Client: What surface of the target does this nanobody cover?

Consultant: A helical face and neighbouring strand of a YafQ family type II toxin from Gammaproteobacteria, where hydrophobic side chains lie among charged ones. All structures and binding outcomes here are computed, not measured.

Client: Here is the target: MRRSCSRTSAYDVPAGRTHRFKKDVALARRRGKDLSKLRHILERLIAEEPLSDRHRDHPLIGDDVGRSECRVEPDWLLLYKLEGEDIIFERTGPHADLFR

And the starting nanobody: QVQLQESGGGLVQPGGSLRLSCAASGSISDDDLVGWYRQAPGKQREPVAISISEDYTDYAEPVKGRFTISRDNAQNKVYLQMNSLKPEDTAVYYCWLWSAETGKVSWGQGTQVTVSS

The predicted pose of the binder on its target:
């Protein structure tokens, strides 16, 4: 009937919710992260401009298909989706925070 | 989806100042991202300024110290104060907003700034 229970991806991304991203950014700020690095990526994605190779921007597979991931820093990720002209910023933070 | 409309552009001499305004059709929350981009003739669009919150702003290197982004969430407005303008600042300026509530991006139609003698 319905597929197996709604275990989503290895990443903890609630469907249709952007409020988690806001909390993640606030947490990164409290941890002293350099938000100018996140700003750079957000601006380019909002303007539909390609990211440089160092950010390793790539679509996800498996249970996360439809999402993309890029690196702000080696252990600072941004998860997002592209929907037409819109971009949905879903999560940001170290791999351990994003993992279920 | 929020609609955005810029105003305040015009012709100004080098060294002069302009204040751009961006009116939003809906509420701007402190969690929204807002910013400005610009596009000079024959050039690609480039970032100018971003406000991540009322307390956190950042700027592209060519405009640091000369431009200031601000927001008035109560009036649903975003501003760009541009001081010490140079000919290389000549461009169409676009405001944008990313809605934290919906995850959607909105762009304004642009306002022309021309810095010339």
């Amino acid at each position: 009937m319905r597929r197996s229970c709604s275990r989503t991806s290895a990443y903890d991304v609630p469907a249709g919710r952007t409020h988690r991203f806001k909390k993640d950014v606030a947490l990164a700020r409290r941890r002293g992260k350099d938000l100018s690095k996140l700003r750079h990526i957000l601006e380019r994605l909002i303007a539909e401009e390609p990211l440089s190779d160092r950010h390793r921007d790539h679509p996800l597979i498996g249970d996360d298909v439809g999402r993309s991931e890029c690196r702000v820093e080696p252990d600072w990720l941004l998860l997002y989706k592209l929907e037409g002209e819109d971009i949905i910023f879903e999560r940001t933070g170290p791999h351990a925070d994003l993992f279920r | 989806q929020v609609q955005l409309q810029e105003s305040g552009g015009g012709l100004v001499q080098p060294g002069g100042s302009l204040r751009l305004s961006c009116a939003a059709s809906g509420s701007i929350s402190d969690d929204d991202l807002v910013g400005w981009y610009r596009q000079a003739p024959g050039k690609q669009r480039e970032p100018v300024a971003i406000s991540i919150s009322e307390d956190y702003t950042d700027y592209a290197e060519p405009v640091k110290g000369r431009f200031t982004i601000s927001r008035d969430n109560a009036q649903n407005k975003v501003y760009l104060q541009m001081n010490s303008l140079k000919p290389e600042d000549t461009a169409v300026y676009y405001c944008w907003l990313w809605s934290a509530e919906t995850g959607k991006v909105s762009w304004g139609q642009g306002t022309q700034v021309t810095v010339s003698s």

Numbering is sequential along each chain. Every step mutates the reference, our best binder so far.

The binder's Trp98, in CDR3, rests against target Thr18, Phe21 and Phe89 and hydrogen-bonds to the Ile87 backbone. Before I order p.Trp98Phe, does it hurt binding?

Consultant: Yes, predicted binding suffers badly, and no reliable pose emerges. Phenylalanine is smaller and lacks the indole NH, so it probably cannot supply the same packing and hydrogen bonding.

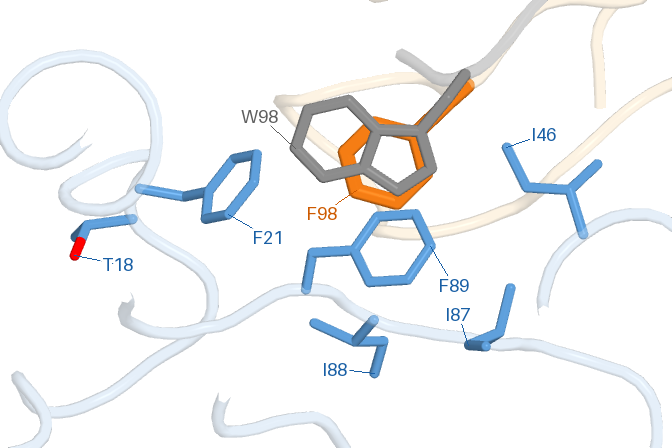
The p.Trp98Phe site near target Thr18, Phe21, Ile87 and Phe89, with the old side chain gray, the new orange and target residues blue. Throughout, dashed lines are the polar contacts of just the one model drawn; the text goes by what most predictions agree on, which may be fewer bonds.

Client: Gly103 only grazes target Thr18, Ile87 and Ile88. What's the verdict on p.Gly103Arg?

Consultant: Unfavourable, with weaker predicted binding. Arginine reaches target Ile88, but the binder's Trp98 and Ala100 lose their hold on Thr18. The bulk may displace the loop.

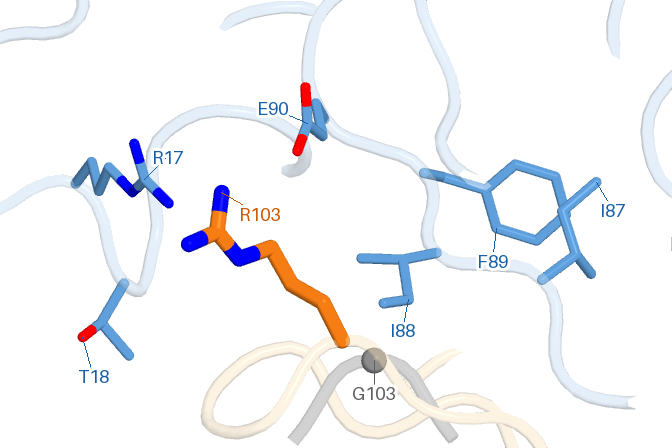
The p.Gly103Arg site with target Thr18, Ile87 and Ile88.

Client: Asp58 forms a salt bridge with target Arg39, and Lys104 with target Asp86. Categorise p.Asp58Gln + p.Lys104Arg by its effect on affinity.

Consultant: Strongly affinity-reducing, as modelled. Arg104 pairs with target Glu85 and Asp86, but Gln58 offers Arg39 a hydrogen bond without a charge, and binder Asp31 loses its bridge to target Lys22. Lost charge pairing could explain it, though neither mutation is isolated.

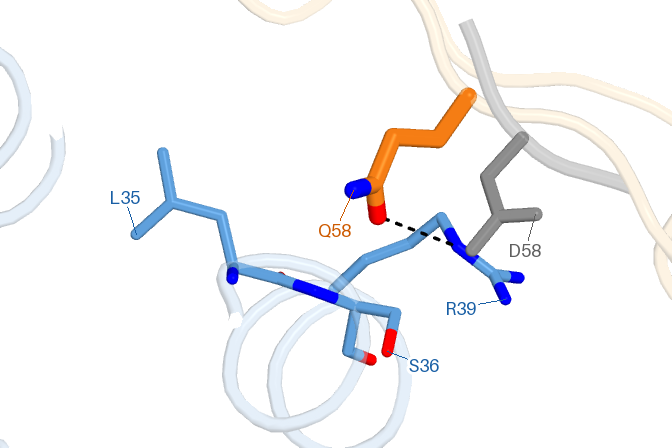
The p.Asp58Gln site with target Leu35, Ser36 and Arg39.

Client: Glu101 and Thr102 both brush target Thr18, and Thr102 also Ile88. Is it true that p.Glu101Ala + p.Thr102Ser would leave binding unaffected?

Consultant: No, predicted binding rises, and this becomes the reference. The new residues hardly touch the target, but the pose shifts, bringing binder Leu33 against target Phe89 and Trp98 against target Ile46. Trimming the loop's side chains may let the hydrophobic surfaces meet better.

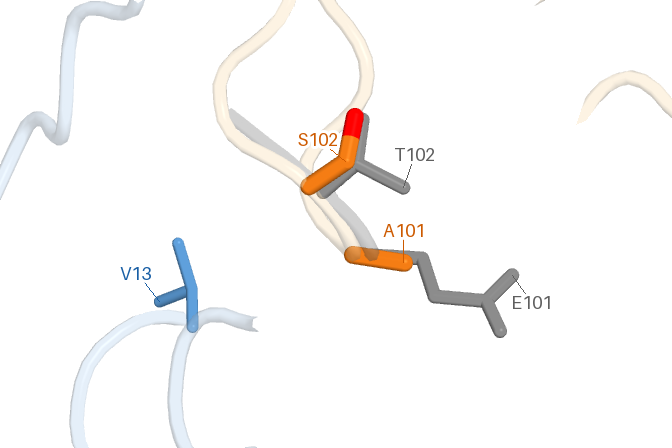
The p.Glu101Ala + p.Thr102Ser sites near target Val13, with the old binder laid onto the new pose.

Client: Leu33, in CDR1, now leans on target Phe89. Can I order p.Leu33Met without worrying about losing binding?

Consultant: Yes, binding is expected to improve, so Met33 joins the reference. It keeps Phe89 and adds target Leu42, probably because its longer, flexible chain spans the hydrophobic patch.

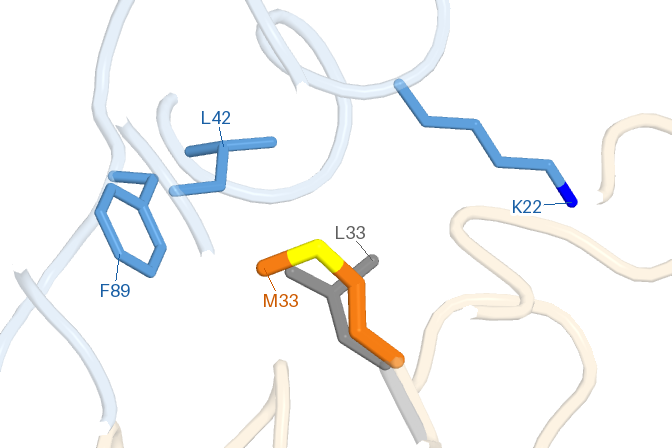
The p.Leu33Met site with target Lys22, Leu42 and Phe89.

Client: Asp55 makes a backbone hydrogen bond with target Arg29. Is p.Asp55Glu a stronger binder than the reference, or a weaker one?

Consultant: Neither; predicted binding is about equal, so Asp55 stays. Glutamate only skims Arg29, suggesting the hydrogen bond contributes little.

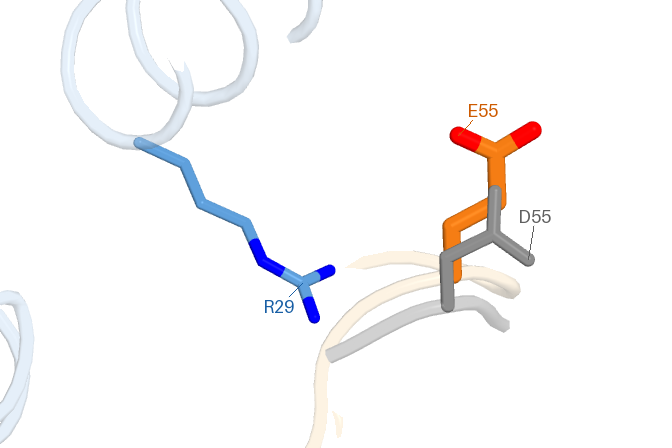
The p.Asp55Glu site with target Arg29.

Client: Asp30 grazes target Lys22, while Trp98 meets target Ile46, Phe89 and the Ile87 backbone. Before p.Asp30Gln + p.Trp98Met goes on the order sheet, does it hurt binding?

Consultant: Yes, severely in the prediction. Gln30 stays marginal, and Met98 keeps only Phe89. Binder Gly103 also loses the backbone hydrogen bond it now makes with target Ile87. That fits a need for the indole, although Gln30 could contribute.

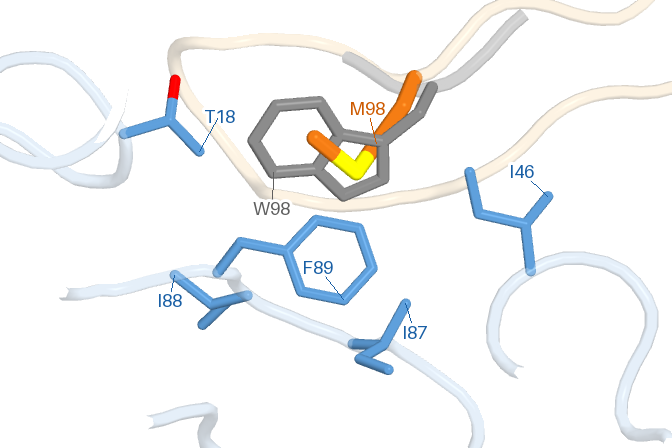
The p.Trp98Met site with target Ile46, Ile87 and Phe89.

Client: Asp55 has its bond to target Arg29, and Ser102 lightly touches target Asp86 and Ile88. What's the verdict on p.Asp55Ser + p.Ser102Tyr?

Consultant: Unfavourable: modelled binding weakens. Neither new residue makes much contact. Binder Trp98 leaves target Ile46, and the salt bridges from Asp31 to target Lys22 and Arg45 to target Glu49 disappear. Tyrosine may unsettle the loop, but the two effects cannot be separated.

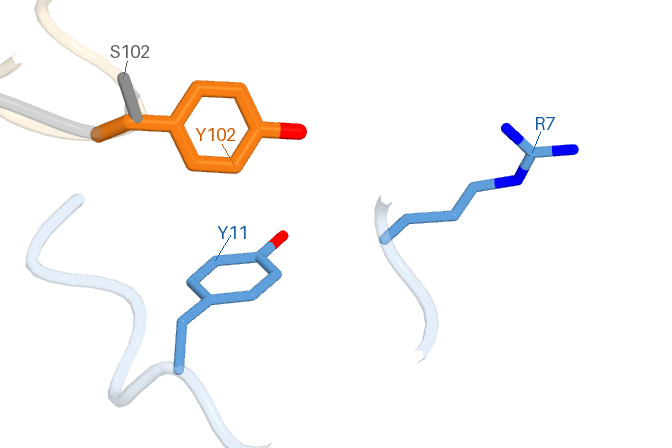
The p.Ser102Tyr site with target Arg7 and Tyr11, the old binder laid onto the new pose.

Client: Gly103 pairs backbone to backbone with target Ile87. How would you categorise p.Gly103Met?

Consultant: Affinity-reducing, by prediction. Methionine keeps that bond and adds packing against target Arg17, Asp86 and Ile88, so the contacts don't explain the drop. Since arginine also fares worse, the loop may need glycine's backbone freedom.

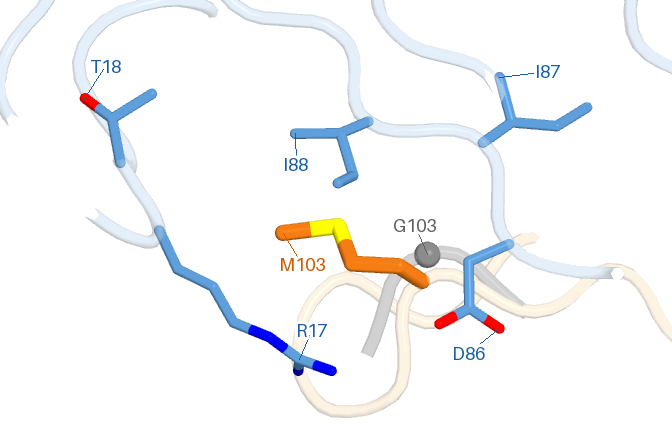
The p.Gly103Met site with target Arg17, Asp86, Ile87 and Ile88.

Client: Ser53 sits against target Lys22. Is it true that p.Ser53Arg would leave binding unaffected?

Consultant: No, predicted binding drops. Arginine merely brushes Lys22 and Ala26, and binder Ile52 slips off target Leu42. A long, positive side chain probably fits poorly beside lysine.

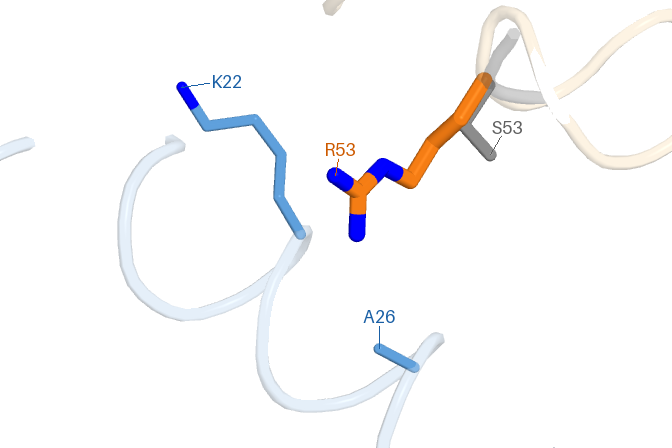
The p.Ser53Arg site with target Lys22 and Ala26.

Client: Back to Asp55 and its bond with target Arg29. Can I order p.Asp55Tyr without losing binding?

Consultant: Yes, predicted binding holds steady, though the reference stays. Tyr55 scarcely touches Arg29, and binder Tyr56 loses its packing there, so this edge appears forgiving.

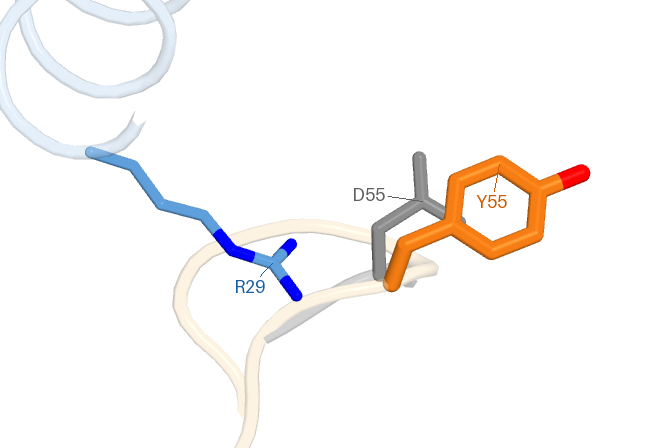
The p.Asp55Tyr site with target Arg29.

Client: Ile52 nestles against target Val25 and Leu42, near Asp55's bond to Arg29. Is p.Ile52Ser + p.Asp55Glu stronger or weaker than the reference?

Consultant: Far weaker in the prediction, with no dependable pose. Glu55 alone is neutral, which points to Ser52. A small polar residue presumably leaves that hydrophobic patch uncovered.

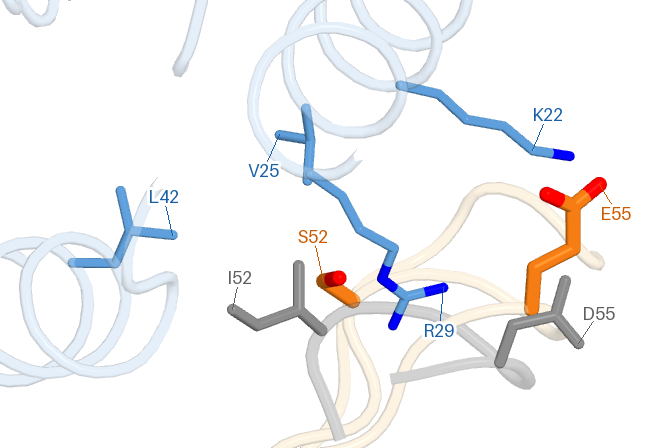
The p.Ile52Ser + p.Asp55Glu sites with target Val25, Arg29 and Leu42.

Client: Asp31 forms a salt bridge with target Lys22, and Val105 contacts target Ile46. Before I order p.Asp31Glu + p.Val105Leu, does it hurt binding?

Consultant: Yes, the predicted loss is large. Both keep their partners, but the Lys22 salt bridge goes, binder Trp98 loses target Ile46, and Trp107 loses target Ala47. Either longer side chain might disturb a close fit.

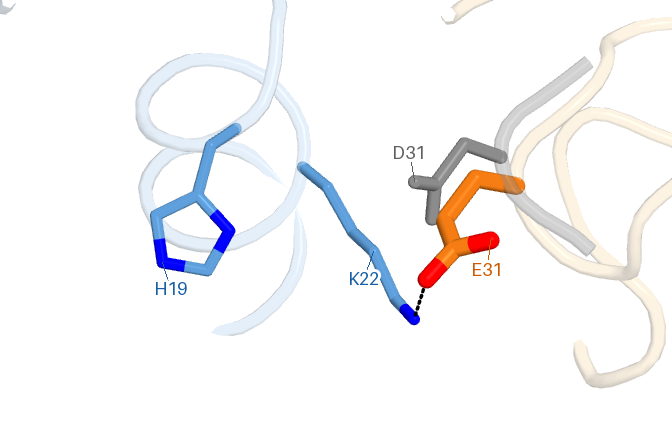
The p.Asp31Glu site with target His19 and Lys22.

Client: Ser102 just skims target Asp86 and Ile88. What's the verdict on p.Ser102Thr?

Consultant: Neutral: predicted binding is essentially unchanged, and Ser102 stays. Restoring threonine leaves the same faint contacts, hinting that Ala101 matters more in the earlier paired gain.

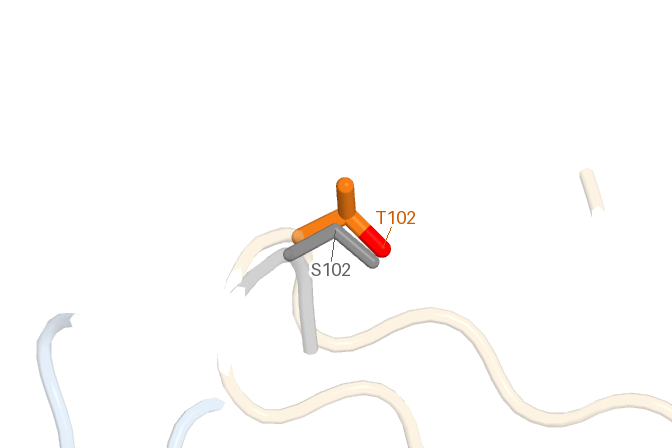
The p.Ser102Thr site, with no target residue close enough to be drawn.

Client: Met33 lies against target Leu42 and Phe89. Categorise p.Met33Arg for me.

Consultant: Sharply affinity-reducing, as computed, and no convincing pose forms. Burying a charge against those hydrophobic residues is probably too costly.

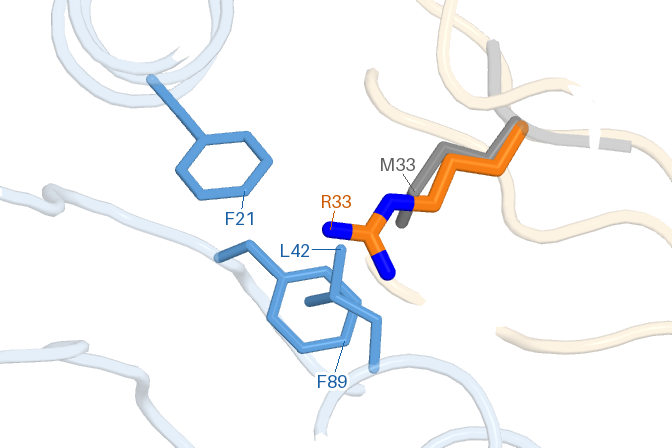
The p.Met33Arg site with target Phe21, Leu42 and Phe89, the variant laid onto the earlier design's pose.

Client: Asp30 grazes target Lys22, and Ile50 rests on target Arg39 and Glu43. Is it true that p.Asp30Gly + p.Ile50Trp would leave binding unaffected?

Consultant: No, predicted binding falls steeply. Gly30 makes no lasting contact. Trp50 keeps Arg39 but trades Glu43 for Leu42, which binder Ile52 loses, and binder Arg45 loses its hydrogen bond to target Ala47. Crowding is plausible, though glycine could also loosen CDR1.

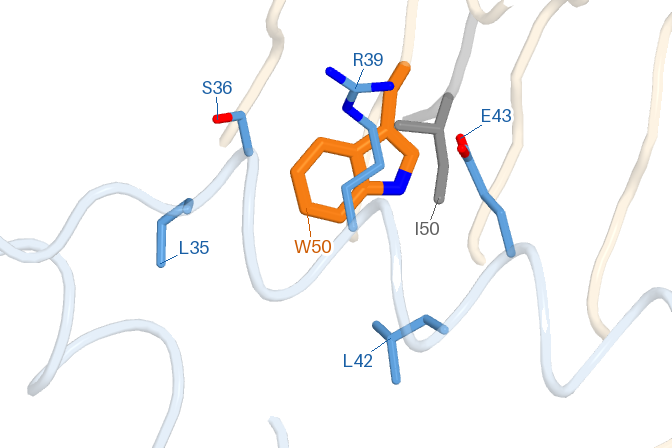
The p.Ile50Trp site with target Arg39, Leu42 and Glu43.

Client: Which design comes out best?

Consultant: The one carrying p.Leu33Met + p.Glu101Ala + p.Thr102Ser. Its predicted binding is far better than the starting design's, with moderate confidence in the interface.

Its sequence is: QVQLQESGGGLVQPGGSLRLSCAASGSISDDDMVGWYRQAPGKQREPVAISISEDYTDYAEPVKGRFTISRDNAQNKVYLQMNSLKPEDTAVYYCWLWSAASGKVSWGQGTQVTVSS

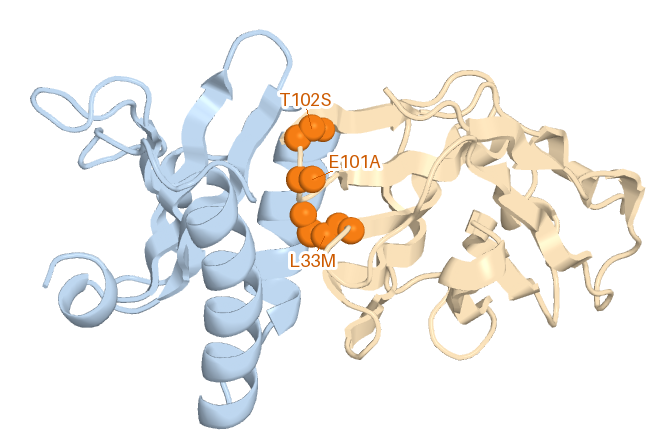
The final complex, target pale blue and binder pale orange, with p.Leu33Met + p.Glu101Ala + p.Thr102Ser as orange spheres.

Client: So what does this target want from a binder?

Consultant: The predictions favour hydrophobic cover over target Val25, Leu42, Ile46 and Phe89, supplied by the binder's Met33, Ile52 and Trp98, whose indole seems hard to replace. Binder Trp96, Val105 and Trp107 also gather around Ile46, though their individual contributions are untested.

Around that core, the favoured design pairs Asp31, Arg45, Asp58 and Lys104 with target Lys22, Glu49, Arg39 and Asp86, respectively. It keeps small residues at binder positions 53, 101 and 102, and glycine at 103, while position 55 tolerates glutamate or tyrosine.

The predictions argue against charged or small polar residues in the hydrophobic core, a positive charge beside target Lys22, and extra bulk at binder position 103 and possibly 50, even when it adds contacts.